Design review of a minibinder against the Xanthomonadales host attachment protein

The target is the host attachment protein from Xanthomonadales, or possibly one domain of it: MAEVWILVADRARARLFSLGPGAPRLIEIGDFVNPGARIPGHELEHAPPPRVHDRFGAGRHAIEAHTPPREKAALQFAAMLGAHLKHAHDEQRYRDLVLIAPPRFLGALNAALGARLGETVLMRVPKNLTRNPANEIREALPRRLFKRGAVATG

The starting minibinder: SDEGLEELKEEVSYYMKNIKEYAPNDPNYDKALKLAKKIAKAVKKGDKDKALKNAEKFAEVFSKMKDKEGNPLFEPSKYMKKDFKEILAED

Modelled complex:
Amino acid sequence: MAEVWILVADRARARLFSLGPGAPRLIEIGDFVNPGARIPGHELEHAPPPRVHDRFGAGRHAIEAHTPPREKAALQFAAMLGAHLKHAHDEQRYRDLVLIAPPRFLGALNAALGARLGETVLMRVPKNLTRNPANEIREALPRRLFKRGAVATG
Amino acid sequence: SDEGLEELKEEVSYYMKNIKEYAPNDPNYDKALKLAKKIAKAVKKGDKDKALKNAEKFAEVFSKMKDKEGNPLFEPSKYMKKDFKEILAED
């Protein structure tokens, strides 16, 4: 069981890391991509020839046309991430959570987690570090976090 | 010991860096900054009790602070207080 999970996310991508007892570094345990997160508008329709998501469920897209697509995609991604974290917490796969995301998406994550799971959040870092290597993500966190698992190290 | 006090100072500096970058207009900004300075002064004097007392106050102030989008900078504050106590107790 890892003591801490660290979610590094924006509206387009999320990377999940664990920090277990005695672990001096982040271990990447998940990678999530939001297929609906495009630059403003419906840029997926202008992507490479198979636009499977747009053709799949075309009738549903007509029903959902009144919802801003970019905002809906970001909220749906946050909800998916929240559901994953809730399921993992219910299975006791982690105790505490760290969120690293740009401020607006951090708000979507907070809403998706709700009050109960929000109580597990040790730290929120309002930065977009989704493209950074793990050592740079580590440097954005307090050094003391990486000493928590070591007993009698000093 | 001096190692624990220096580590406490560095930890508080990390939180103050986040305040300066993400919550510069929060009404608690000046109070947080003043507390961070008192902690640094207590560390320089080797005064563990005063350093811890002000660090706990800093954690309380920090827990109320929010970024420009209304998100808490750090929640819950219990990690900060426990961490500060452990840093100084490990000396």

All structures and all effects of mutations described here are computed predictions, not measurements.

The first variant changes E to R at position 75, in a binder loop. The starting design cannot be placed reliably on the target, so the partners of E75 are unknown. If this mutation is introduced, binding is predicted to improve, and the variant becomes the current lead. R75 only grazes target V121 and R124. Reversing the charge may suit this surface, but such light contact explains little.

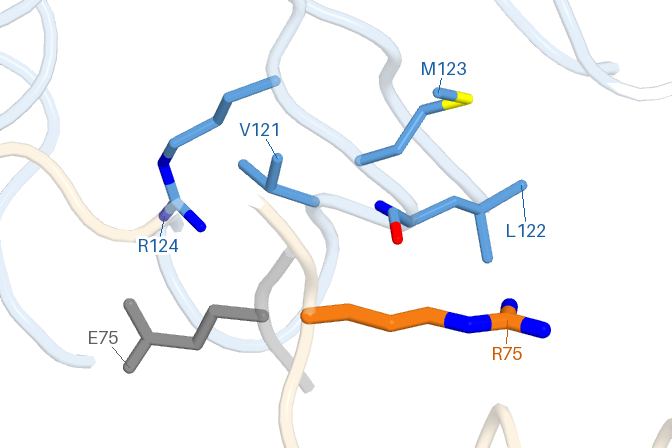
E to R at position 75 beside target V121 to R124, with the old side chain gray, the new one orange and target residues blue. In every panel, a dashed line is a polar contact in that particular model; the description keeps to bonds found in a majority of the models.

The next variant changes Y to W at position 14 and Y to K at position 15, in the binder's first helix. Y14 rests against target M123, A140, L141 and P142 and hydrogen bonds to the A140 backbone, while Y15 just reaches P142. When both mutations are applied, predicted binding strengthens greatly, and both are kept. W14 retains the hydrogen bond and lies against M123, L141 and P142, whereas K15 has no stable partner. Elsewhere, binder R75 gains a salt bridge to target D96, binder Y79 loses a hydrogen bond to the target E119 backbone, and binder E86 loses a salt bridge to target R144. The larger indole ring plausibly covers the hydrophobic patch better, though the two mutations cannot be judged separately.

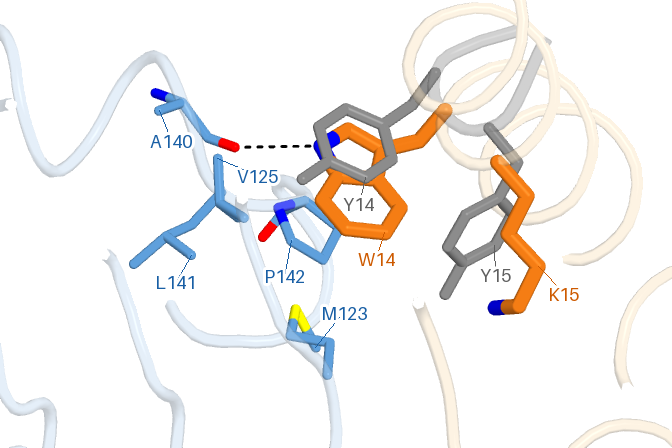
Y to W at position 14 and Y to K at position 15, with target M123, V125 and A140 to P142.

Three mutations follow together: Y to F at position 22 in the first helix, I to V at position 39 in the second, and P to G at position 72 in the loop. Y22 lies against target V125, P126 and K127, P72 meets target R124, and I39 makes no lasting contact. Taken as a whole, this variant may well bind far less tightly than the current lead, by prediction, and it is dropped. It has no dependable bound pose, so contacts cannot show which mutation is responsible.

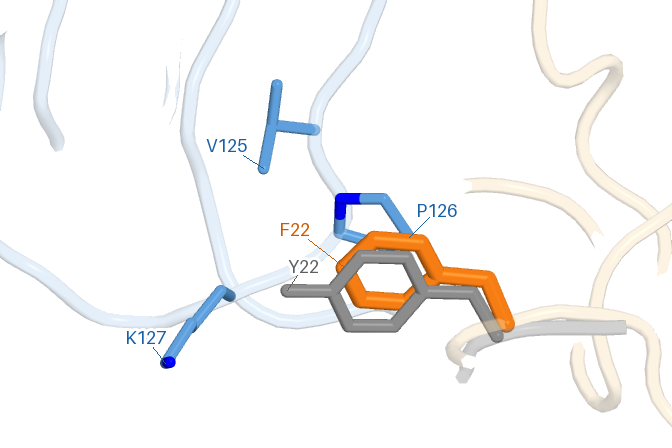
Y to F at position 22, overlaid on the earlier design's pose beside target V125, P126 and K127.

Another variant makes only the change of Y to F at position 22, removing the hydroxyl from the ring that meets target V125 to K127. With this mutation, the binder is expected to bind about as tightly, and the current lead stands. F22 touches the same residues, suggesting that the ring does the work.

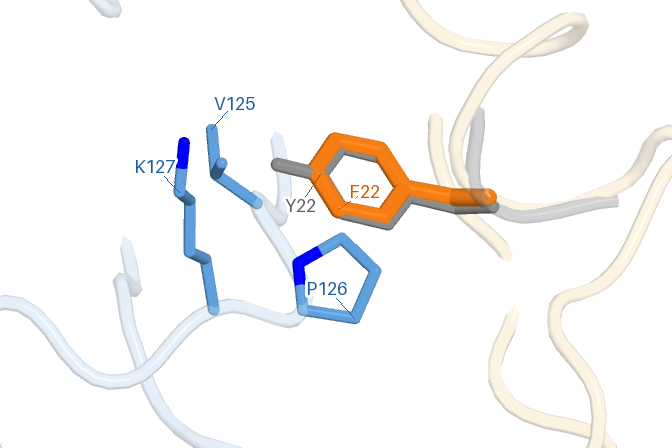
Y to F at position 22, with target V125, P126 and K127.

Y to F at position 22 is then paired with P to G at position 72, altering the residues that meet target V125 to K127 and R124, respectively. If this pair is introduced, predicted binding weakens sharply, and it is not kept. Again no reliable pose emerges. Since F22 alone is tolerated, the glycine is implicated, at least alongside F22. Proline restricts the backbone and glycine frees it, so the loop may lose its binding shape.

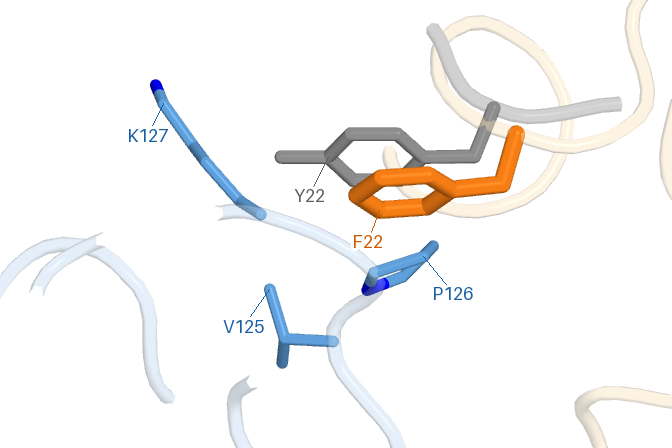
Y to F at position 22 in this variant, superimposed on the earlier pose with target V125 to K127.

The next variant changes N to Q at position 18 in the first helix, with Y to F at position 29 and A to K at position 40 in the second. N18 brushes target R124 and V125, and the other two have no consistent target contact. When these mutations are applied, modelled binding should strengthen greatly, making this the current lead. Q18 lightly touches target V125 and A140, while F29 and K40 remain without partners. The contacts do not explain the gain.

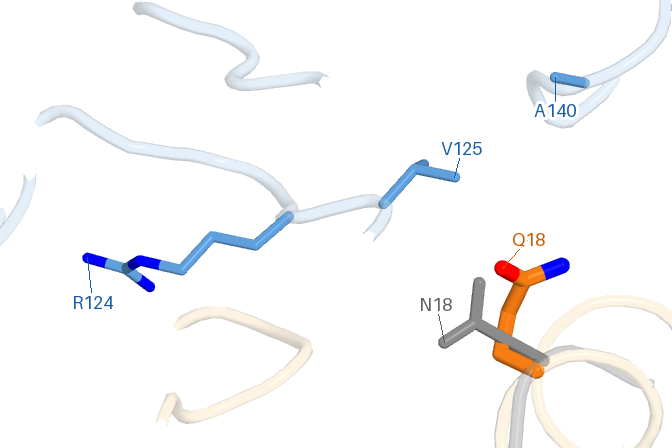
N to Q at position 18, with target R124, V125 and A140.

On this background, Y to F at position 22 is tried again, with Y22 still against target V125 to K127. Taken alone, the variant may well match the current lead in predicted affinity, and Y22 stays. The packing is preserved, again suggesting that the hydroxyl is dispensable.

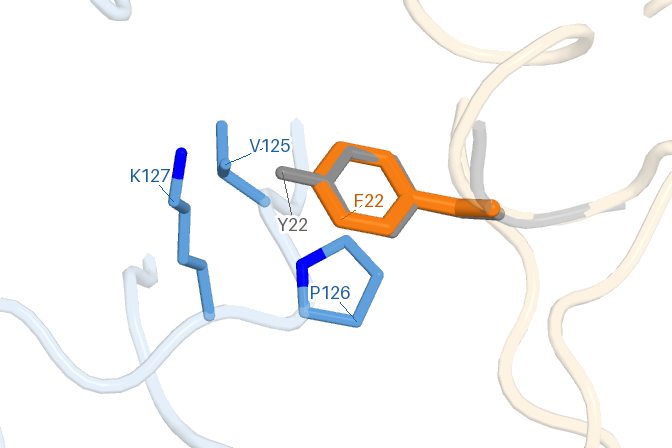
Y to F at position 22 next to target V125, P126 and K127.

Y to F at position 22 now joins K to P at position 68 in the loop and D to E at position 83 in the fourth helix. Y22 has its usual partners, K68 leans on target P103, and D83 skims target R144. With these mutations, the binder is expected to bind less tightly, so none is kept. F22 holds its contacts and E83 gains packing and a salt bridge with R144, but P68 loses P103. Proline may distort the loop, although a cost from E83 cannot be excluded.

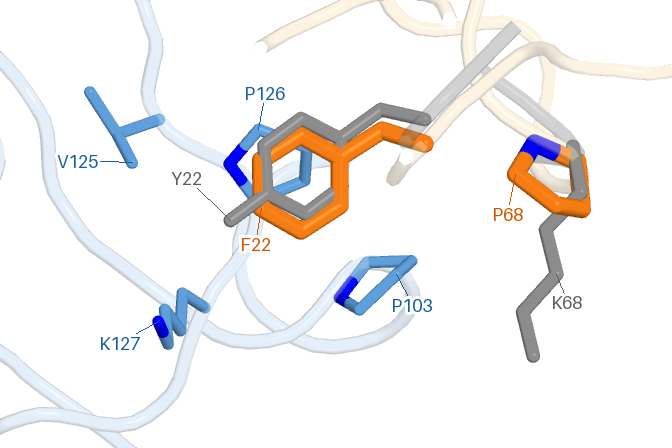
Y to F at position 22 and K to P at position 68, with target P103 and V125 to K127.

The next mutation is N to Q at position 71 in the loop. N71 hydrogen bonds to the target backbone at P103 and G107, bonds to N110 as well, and sits against L106. If glutamine is introduced, binding is predicted to weaken greatly, so N71 stays. Q71 keeps the N110 bond and touches G107 but loses the backbone bonds. Binder P72 and F74 also lose their packing against target R124 and M123, respectively. The extra methylene probably pushes the amide out of register and shifts the neighboring loop.

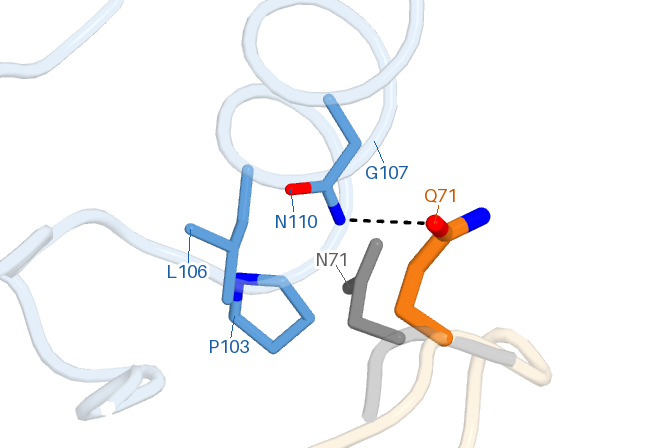
N to Q at position 71, with target P103, L106, G107 and N110.

Another variant changes D to K at position 2 in the first helix, with K to E at position 53 and F to L at position 62 in the third. None of the old residues steadily touches the target. When these mutations are applied, predicted binding strengthens, and the variant becomes the current lead. The new residues also lack target partners. Binder E7 loses its salt bridge to target R144, while binder P72 loses its packing and L73 its backbone hydrogen bond, both with target R124. These losses do not account for an improvement, which may arise indirectly through the binder's fold.

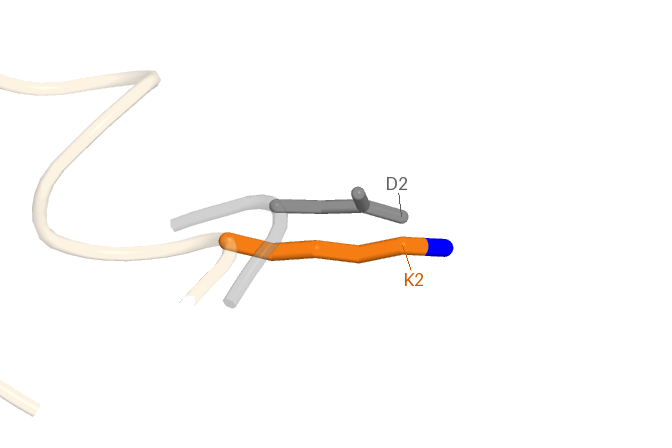
D to K at position 2, with no target residue near enough to draw.

Next comes F to Y at position 74, a loop residue that grazes target R124. Taken alone, this variant is predicted to bind far less tightly than the current lead and is set aside. Y74 settles against target G154, while binder E7 and L73 recover their bonds to target R144 and R124. The added hydroxyl may favor a different ring placement, but the contacts give no clear cause for so large a drop.

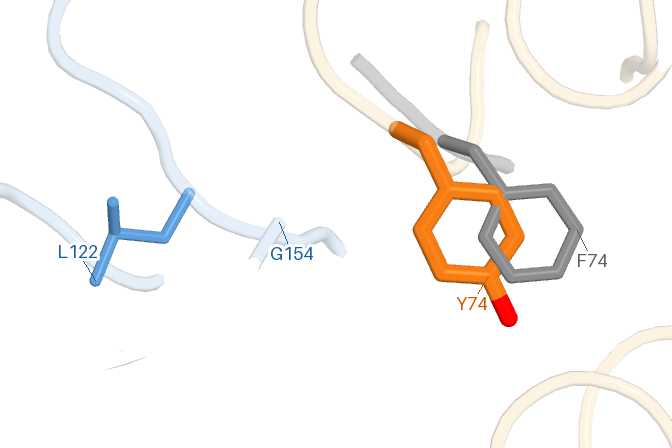
F to Y at position 74, with target L122 and G154.

The neighboring mutation is L to M at position 73, where leucine rests on target P126. With methionine, the binder is expected to bind about as tightly, and L73 is retained. M73 only brushes target R124, and binder E7 regains its salt bridge to target R144. The changes may offset each other, or the leucine's packing may contribute little.

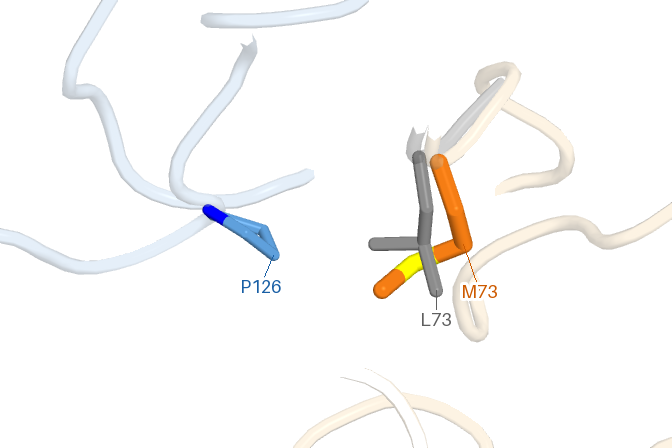
L to M at position 73, with target P126.

The following variant changes W to E at position 14 and Y to H at position 79, in the fourth helix. W14 covers target M123, L141 and P142 and bonds to the A140 backbone, while Y79 just reaches target E119. If these mutations are introduced, predicted binding falls steeply, and both are discarded. E14 keeps only P142, and H79 stays marginal. Salt bridges form from binder E7 and E21 to target R144 and K127, and binder P72 packs against target R124 again, without compensating. Replacing a large aromatic ring with a charge on a hydrophobic patch is the likeliest cause, though it is not isolated.

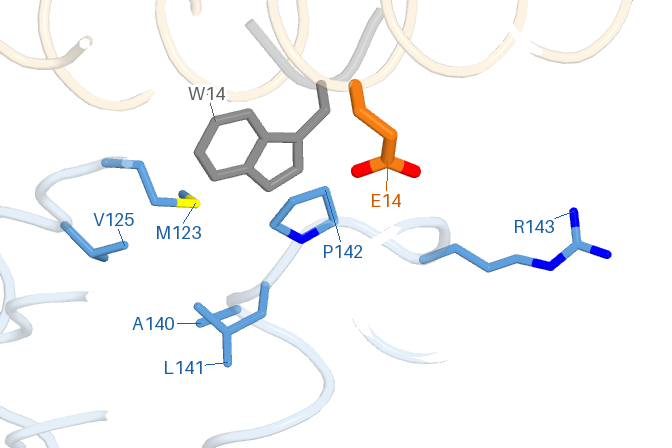
W to E at position 14, with target M123, V125 and A140 to R143.

Another combination is K to M at position 15, F to E at position 74 and Y to I at position 79. In the current lead, K15 hydrogen bonds to the target G154 backbone, while F74 and Y79 lightly touch target R124 and E119. When the three are applied, modelled binding should weaken greatly, and the current lead stands. None of the new residues holds a target contact. Binder E7 loses target K147, and binder N71 loses its bond to target N110. Binder W14 gains packing with target V125, and binder Q18 and R75 gain bonds to the target backbone at R124 and L122. The interface appears to shift, but no single mutation can be blamed.

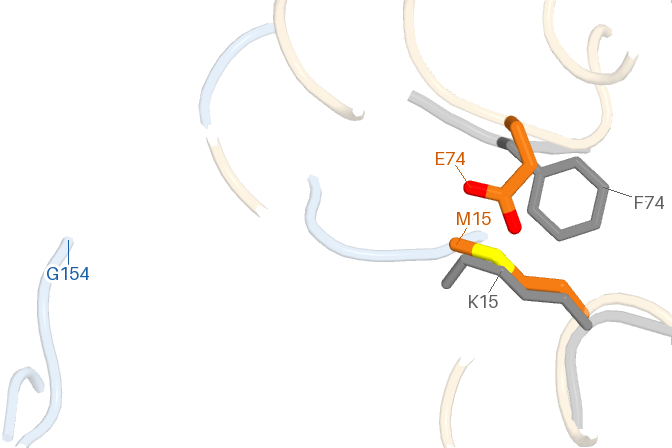
K to M at position 15 and F to E at position 74, with target G154.

A further variant changes Y to V at position 22, P to E at position 72 and L to W at position 73. Y22 lies on target V125 to K127, P72 skims target N110 and R124, and L73 meets target P126. Taken together, these mutations are predicted to leave binding far weaker, and they are rejected. With no trustworthy pose, there are no contacts to interpret. Losing the ring, freeing the backbone and crowding the loop are all possible causes.

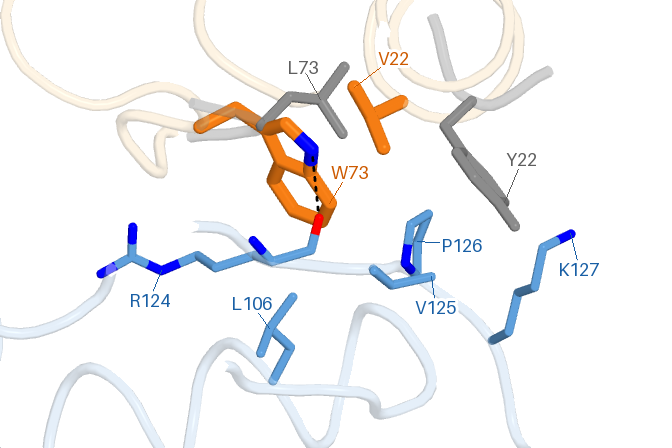
L to W at position 73 and Y to V at position 22, overlaid on the earlier pose with target L106 and R124 to K127.

The best design overall carries K2, W14, K15, Q18, F29, K40, E53, L62 and R75. It has a confidently modelled interface and is predicted to bind far better than the start.

Its sequence: SKEGLEELKEEVSWKMKQIKEYAPNDPNFDKALKLAKKIKKAVKKGDKDKALENAEKFAEVLSKMKDKEGNPLFRPSKYMKKDFKEILAED

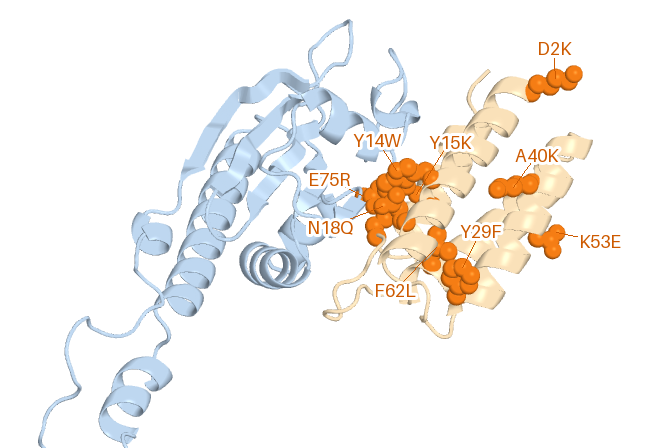
The whole final complex, with the target pale blue, the binder pale orange and side chains that differ from the start as orange spheres.

For this target, the predictions favor two aromatic anchors on the binder's first helix: a large ring such as tryptophan at position 14, over target M123, L141 and P142, and tyrosine or phenylalanine at position 22, against target V125 to K127. In the binder loop, they favor the short amide of N71, bonded to target P103, G107 and N110, followed by proline at 72, leucine or methionine at 73, phenylalanine at 74 and arginine at 75. Binder K68 and E69 add packing against target P103. Binder E7, E10 and E90 pair with the basic target residues R143, R144 and K147, although none of these acids is tested by mutation.

The predictions disfavor a longer amide at binder position 71, glycine at 72 and a ring hydroxyl at 74. Acids at 14 or 74 and proline at 68 are also suspect, though they appear only in combinations. An added salt bridge to target R144 never accompanies a gain, whereas mutations away from the interface can improve predicted binding, so a new contact alone is a poor reason to keep a mutation.